User: The target is a PIN domain protein from Bacteroidota: MSGAIEKFDNKAVYLDTAPLIYYLEENASHINYLDQLFKKNEVGEFIFYTSVVTIAEVLTLPIRQGNLALADQYQYFLSETETLKLIPVNITIARLAADLRAKYGIRMPDAIYLATALEIKADWFLTNDIALKKIKELNVITLAHG

The starting design is a 77-residue minibinder: MSKKEKKRRKNREHLEKIAATLVAFKKAEGVSAEEQARVRAIGERYIARFDANADMSATEFMRLLNSLRREVAGVGQ

Predicted starting complex, target first:
């Protein structure tokens, strides 16, 4: 079996901020896995979902550094990749986030991301944060080959 | 125009915008006119690489843009 990648076929996968950043920055430890994963996504074998709040997290550092070309590049990718859906935060998601915070004591950004994944009925929540595996409402997985 | 052709045209326009932004950034850093011309030539080369690959994937396009930015970052160093 070629690992976790085939399990995503025809699935909804919530993409957490850290894996997305690793892909964008060509992180040496994860790039081989992430390039393969994004190639399957871009041809439509599965759909990524993420939050509009992730745009803020991804763009903060390029903007702070005055690297406007990089900020423009990342924003273009996030807004123009049809197989990566950006989900706005609505009242339903905000209520789910509050429920998760009350139950698990997690930080607000994580609660919004997990709540978004719940609302879109994600099959997988892909993250690099092992602590989020405690969330029982979702199938949380960390990047392959730990 | 097909969806694939529209996306390719939009990608090319974005690449052109990035290349222009990099020239403006280096000019604002005060690099010489010769170095500015070198940045423009780099941008033109990357546009030509895009044009030569009719089936460039989204990942390959992201990597092309990363390479362009990195090569331009070296000008004037």
């Amino acid at each position: 079996m070629s690992g976790a990648i085939e399990k995503f076929d025809n699935k909804a996968v919530y993409l957490d901020t850290a894996p997305l950043i690793y892909y964008l920055e060509e992180n040496a430890s994860h790039i081989n896995y992430l390039d393969q994963l994004f190639k399957k996504n871009e041809v439509g074998e599965f759909i990524f979902y993420t939050s509009v709040v992730t745009i803020a997290e991804v763009l903060t550092l390029p903007i702070r550094q005055g690297n406007l070309a990089l900020a423009d590049q990342y924003q273009y990718f996030l807004s123009e990749t049809e197989t990566l859906k950006l989900i706005p935060v609505n009242i339903t998601i905000a209520r789910l986030a509050a429920d998760l915070r009350a139950k698990y004591g997690i930080r607000m950004p994580d609660a919004i991301y997990l709540a978004t994944a719940l609302e879109i009925k994600a099959d997988w929540f892909l993250t690099n944060d092992i602590a989020l595996k405690k969330i029982k409402e979702l199938n949380v997985i960390t990047l392959a080959h730990g | 125009m097909s969806k694939k052709e529209k996306k390719r045209r939009k990608n090319r326009e974005h690449l052109e915008k990035i290349a222009a932004t990099l020239v403006a950034f280096k000019k604002a850093e005060g690099v010489s006119a010769e170095e500015q011309a070198r940045v423009r030539a780099i941008g033109e080369r990357y546009i030509a690489r895009f044009d030569a690959n009719a089936d460039m994937s989204a990942t390959e396009f992201m990597r092309l843009l990363n390479s362009l930015r990195r090569e331009v970052a070296g000008v004037g160093q």

Where do they meet?

Expert: Binder helix 1 runs along the target's helical stretch from Ala69 to Glu80 and reaches Glu82 in a loop. Binder helix 3 shares that stretch around Gln73 and also meets the target's Tyr23, Leu24, Glu26, Asp35, Lys39 and Glu42. Everything said here about binding, from contacts to outcomes, comes from computed structures rather than measurements.

User: The starting design is the template until a change improves on it. What does K10R do in the first trial?

Expert: It is expected to hurt. In helix 1, Lys10 packs against the target's Tyr76 and Glu80 and forms a salt bridge with Glu80. Arginine keeps the bridge and a backbone hydrogen bond to Tyr76 but loses the packing, which suggests that lysine's shape matters as well as its charge.

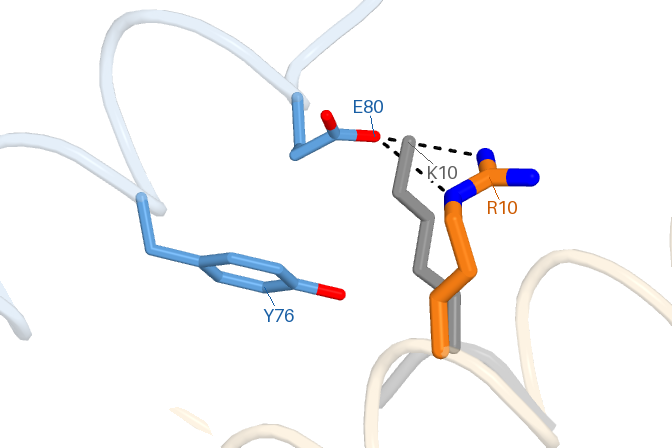
K10R beside the target's Tyr76 and Glu80, with the old side chain gray, the new one orange and target residues blue. These views use one predicted model apiece and draw its polar contacts as dashes; some don't hold up in repeat predictions, and the text doesn't count them.

User: What about L65T, in helix 3?

Expert: This is expected to hurt too. Leu65 rests against the target's Gln73. Threonine keeps that contact and adds a hydrogen bond, but the binder's Arg63 loses its salt bridge to the target's Glu26. The smaller, polar side chain may fill the space less well.

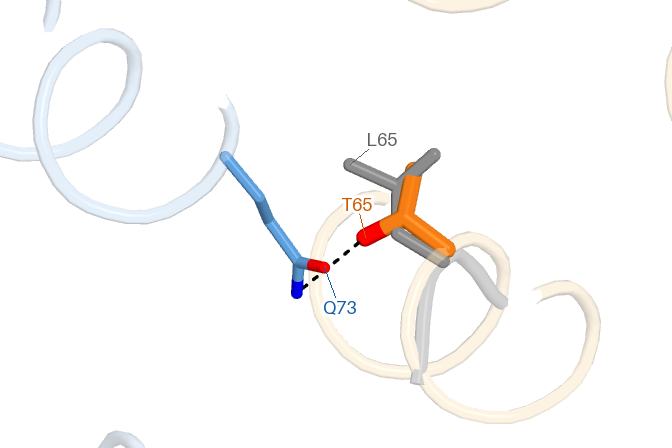
L65T next to the target's Gln73.

User: And T59L, in the same helix?

Expert: That change is expected to hurt badly. Thr59 hydrogen-bonds to the target's Tyr23 and, through the backbone, Glu42, while packing against Tyr23, Asp35 and Lys39. With leucine, the binder has no reliably predicted placement. Extra bulk and the missing hydroxyl are both plausible causes.

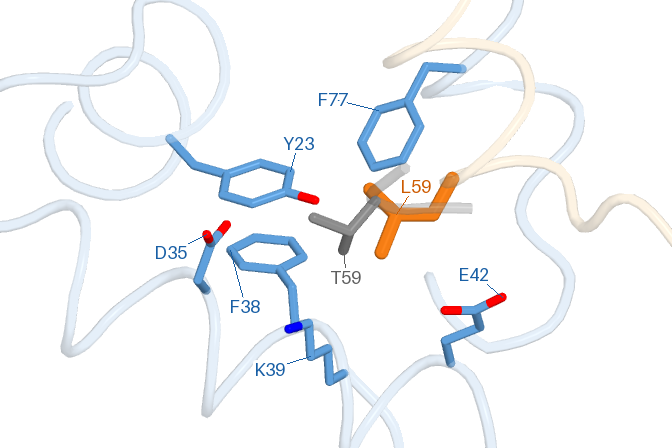
T59L among the target's Tyr23, Asp35, Phe38, Lys39, Glu42 and Phe77.

User: How does R69E fare?

Expert: It is expected to hurt a great deal. From helix 3, Arg69 lies against the target's Ala69 and Leu70 and hydrogen-bonds to Gln73. Glutamate trades all that for a hydrogen bond to the target's Asn67. It is probably too short to cover the same surface, and it brings negative charge to an acidic site.

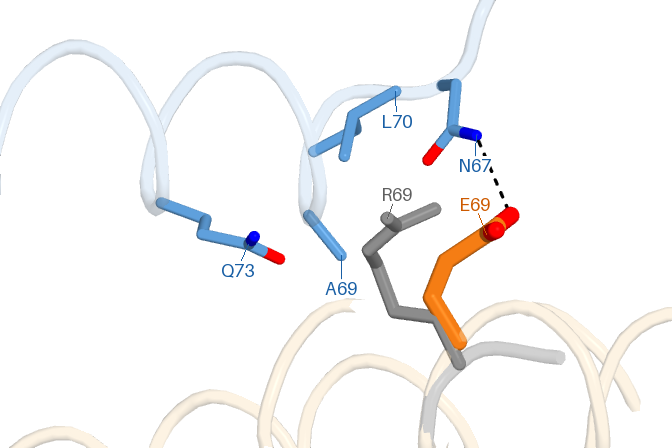
R69E with the target's Asn67, Ala69, Leu70 and Gln73.

User: What happens with H14F, in helix 1?

Expert: It is expected to help. His14 packs only against the target's Tyr76, whereas phenylalanine also reaches Asp72 and Gln73. A larger, nonpolar ring seems to cover this face of the helix better. The gain comes even though the binder's Thr59 loses its backbone bond to the target's Glu42, and the binder's Met62 leaves the target's Leu24. H14F joins the template.

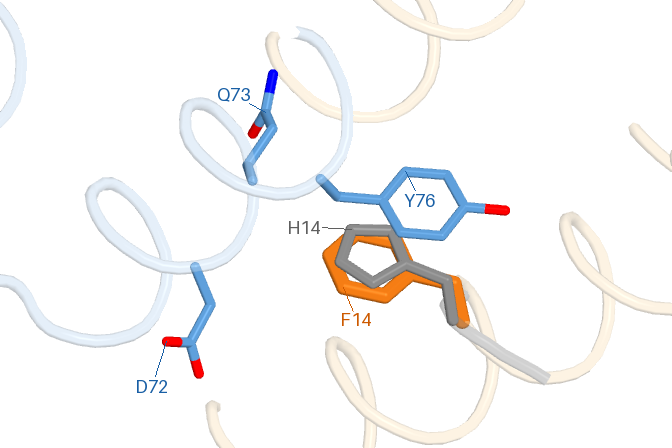
H14F against the target's Asp72, Gln73 and Tyr76.

User: And F14E at that position?

Expert: Glutamate is expected to hurt severely. Of the ring's partners on the target, it keeps only Tyr76, and the binder's Ile18 slips off the target's Ala69. The Thr59 and Met62 contacts just lost return, but do not compensate. Reduced packing and a negative charge near the target's Asp72 are the likely costs.

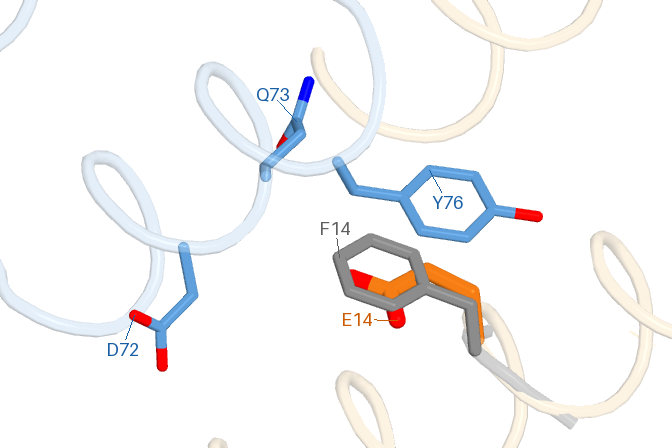
F14E with the target's Asp72, Gln73 and Tyr76.

User: What does L65F do?

Expert: It is expected to hurt. Phenylalanine packs against the target's Gln73 just as leucine does. Elsewhere the binder even gains contacts, including a salt bridge from its Lys7 to the target's Glu80, so the contacts do not explain the decline.

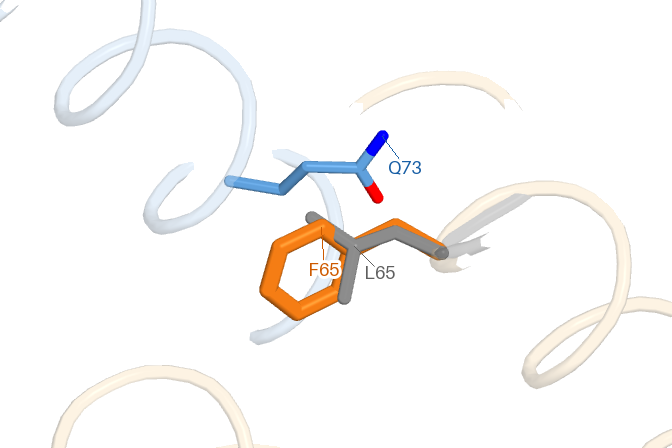
L65F beside the target's Gln73.

User: How about R70E, in helix 3?

Expert: It is expected to make little difference. Arg70 forms a salt bridge with the target's Glu26, while glutamate has no lasting contact with the target. The bridge appears dispensable, perhaps because the binder's Arg63 and Asn66 also engage Glu26. The template keeps arginine.

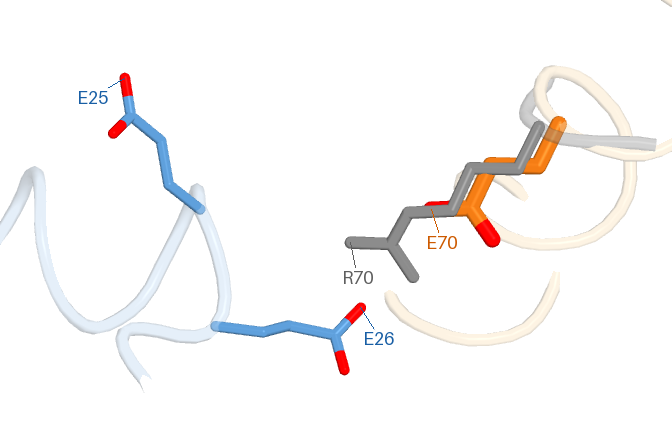
R70E near the target's Glu25 and Glu26.

User: What comes of N66Q?

Expert: This is expected to hurt greatly. From helix 3, Asn66 hydrogen-bonds to the target's Leu24 backbone and to Glu26 and Gln73. Glutamine only grazes the target's Glu26, Leu70 and Gln73. The binder's Arg63 also stops packing against the target's Tyr23, although the binder's Met62 picks up the target's Tyr74. One extra methylene probably puts the amide out of register with its partners.

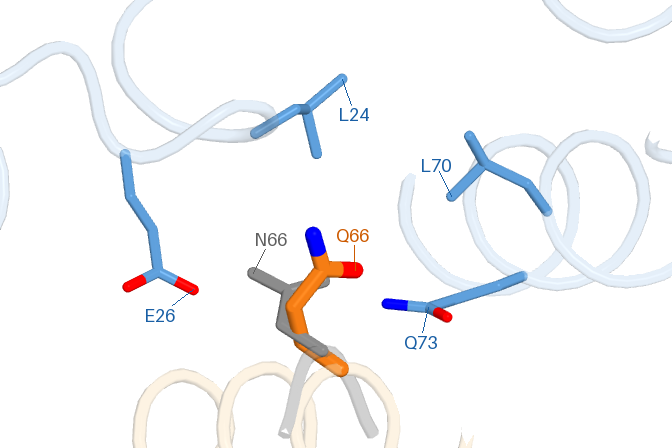
N66Q among the target's Leu24, Glu26, Leu70 and Gln73.

User: And F25Q, in helix 1?

Expert: Glutamine is expected to help. Phe25 merely brushes the target's Gly66, in a loop, whereas Gln25 hydrogen-bonds to that residue's backbone. The binder's Thr59 also gains backbone and side-chain hydrogen bonds to the target's Glu42. An exposed stretch of backbone plausibly suits an amide better than a ring with little to rest on. The template now carries H14F+F25Q.

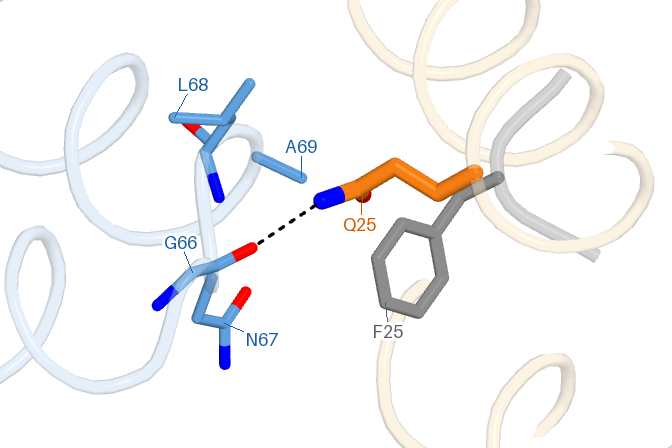
F25Q beside the target's Gly66, Asn67, Leu68 and Ala69.

User: What is the effect of M62A, in helix 3?

Expert: It is expected to leave things about the same. Met62 packs against the target's Gln73 and Phe77, while alanine makes only glancing contact with Tyr23 and Gln73. The binder's Thr59 and Arg63 also stop packing against the target's Tyr23. Why these losses cost so little is unclear from the contacts. Methionine stays.

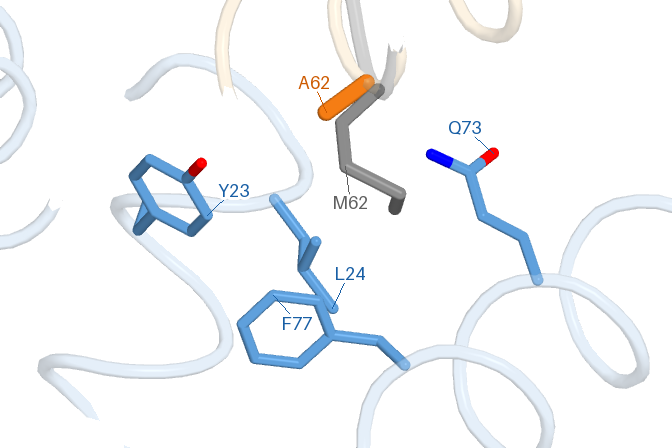
M62A with the target's Tyr23, Leu24, Gln73 and Phe77.

User: What about F14Y?

Expert: The added hydroxyl is expected to hurt substantially. Tyrosine still packs against the target's Gln73 and Tyr76 and gains hydrogen bonds to the backbone of Asp72 and Gln73. However, it no longer packs on Asp72, and the binder's Gln25 loses its bond to the target's Gly66. Accommodating the hydroxyl may shift helix 1, though the contacts only partly explain so large a drop.

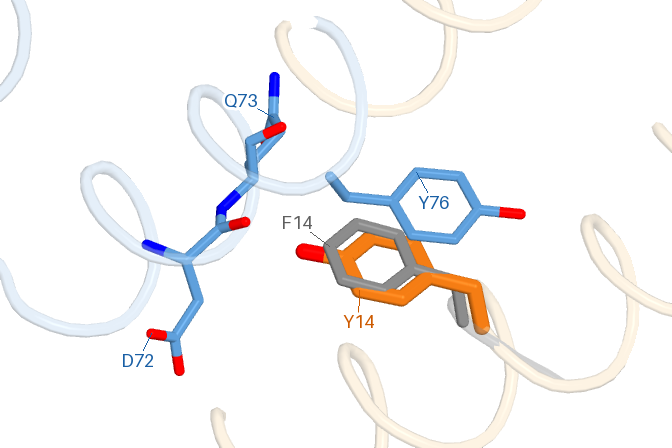
F14Y against the target's Asp72, Gln73 and Tyr76.

User: How does L65F do on the template with Gln25?

Expert: Again it is expected to hurt. Either side chain packs against the target's Gln73. This time the binder's Arg69 loses contact with the target's Ala69, while the binder's Met62 regains the target's Leu24. With both threonine and phenylalanine faring worse, leucine's intermediate size and nonpolar character seem to fit best.

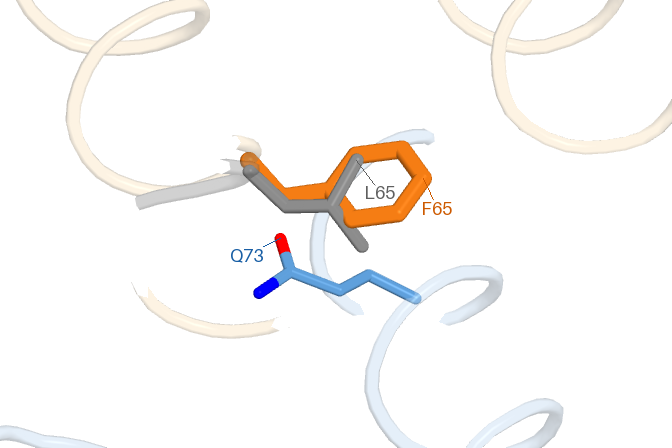
L65F next to the target's Gln73.

User: And K3R, at the start of helix 1?

Expert: No real change is expected. Lys3 packs against the target's Glu82 and forms a salt bridge with it, and arginine retains just the bridge. Either positive side chain appears adequate beside this loop, and the template keeps lysine.

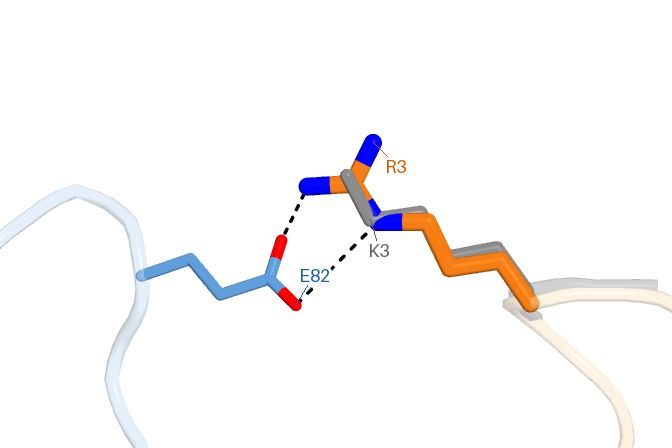
K3R beside the target's Glu82.

User: What does F14K do?

Expert: It is expected to hurt heavily. Lysine packs against the target's Tyr76 but gives up Asp72 and Gln73. The binder's Lys10 and Asn11 also lose their backbone hydrogen bonds to the target's Tyr76. Since either charge does poorly here, and histidine and tyrosine also trail phenylalanine, this spot seems to prefer a wholly nonpolar ring.

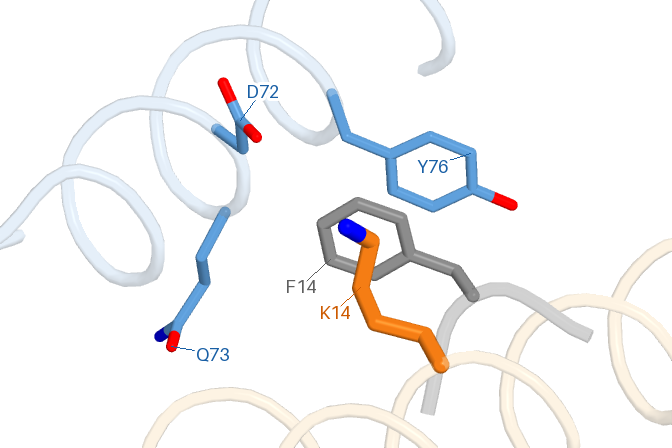
F14K with the target's Asp72, Gln73 and Tyr76.

User: How does R63L fare, in helix 3?

Expert: Leucine is expected to hurt a lot. Arg63 forms salt bridges with the target's Glu26 and Asp35, hydrogen-bonds to the Tyr23 backbone, and packs against Tyr23 and Glu26. Only the Glu26 packing survives. The binder's Met62 also moves from the target's Gln73 and Phe77 to Tyr23 and Leu24, and the binder's Lys3 loses its bridge to the target's Glu82. This acidic patch probably needs a long, positive side chain.

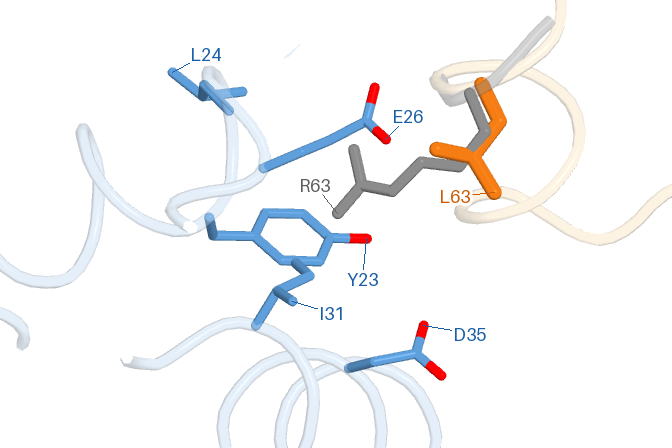
R63L among the target's Tyr23, Leu24, Glu26, Ile31 and Asp35.

User: Which design comes out best overall?

Expert: The template with H14F+F25Q, which has a confidently modelled interface and is predicted to be far better than the start.

Its sequence is: MSKKEKKRRKNREFLEKIAATLVAQKKAEGVSAEEQARVRAIGERYIARFDANADMSATEFMRLLNSLRREVAGVGQ

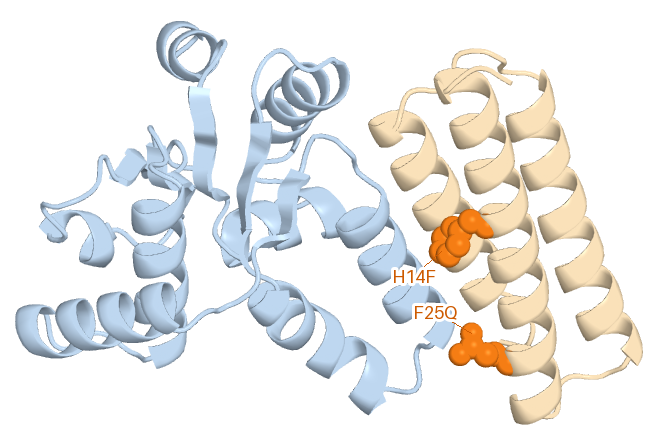
The final complex, with the target pale blue, the binder pale orange and the side chains that differ from the start as orange spheres.

User: So what does this target want from a binder?

Expert: On binder helix 1, the predictions favor phenylalanine at position 14, spread over the target's Asp72, Gln73 and Tyr76. They also favor glutamine at 25, bonding to the target's Gly66 backbone, and lysine at 10, against the target's Tyr76 and Glu80.

On binder helix 3, they favor small, polar Thr59 by the target's Tyr23 and Glu42, and Arg63 bridging the target's Glu26 and Asp35. Around the target's Gln73, they favor the binder's medium-sized Leu65, short amide Asn66 and long, positive Arg69. Binder positions 3, 62 and 70 look more forgiving, at least of the changes tried.

The predictions argue against a charge or hydroxyl at binder position 14, leucine at 59 or 63, threonine or phenylalanine at 65, and glutamate at 69. Even conservative swaps such as K10R and N66Q are expected to hurt, so exact side-chain shape appears to matter across much of this site.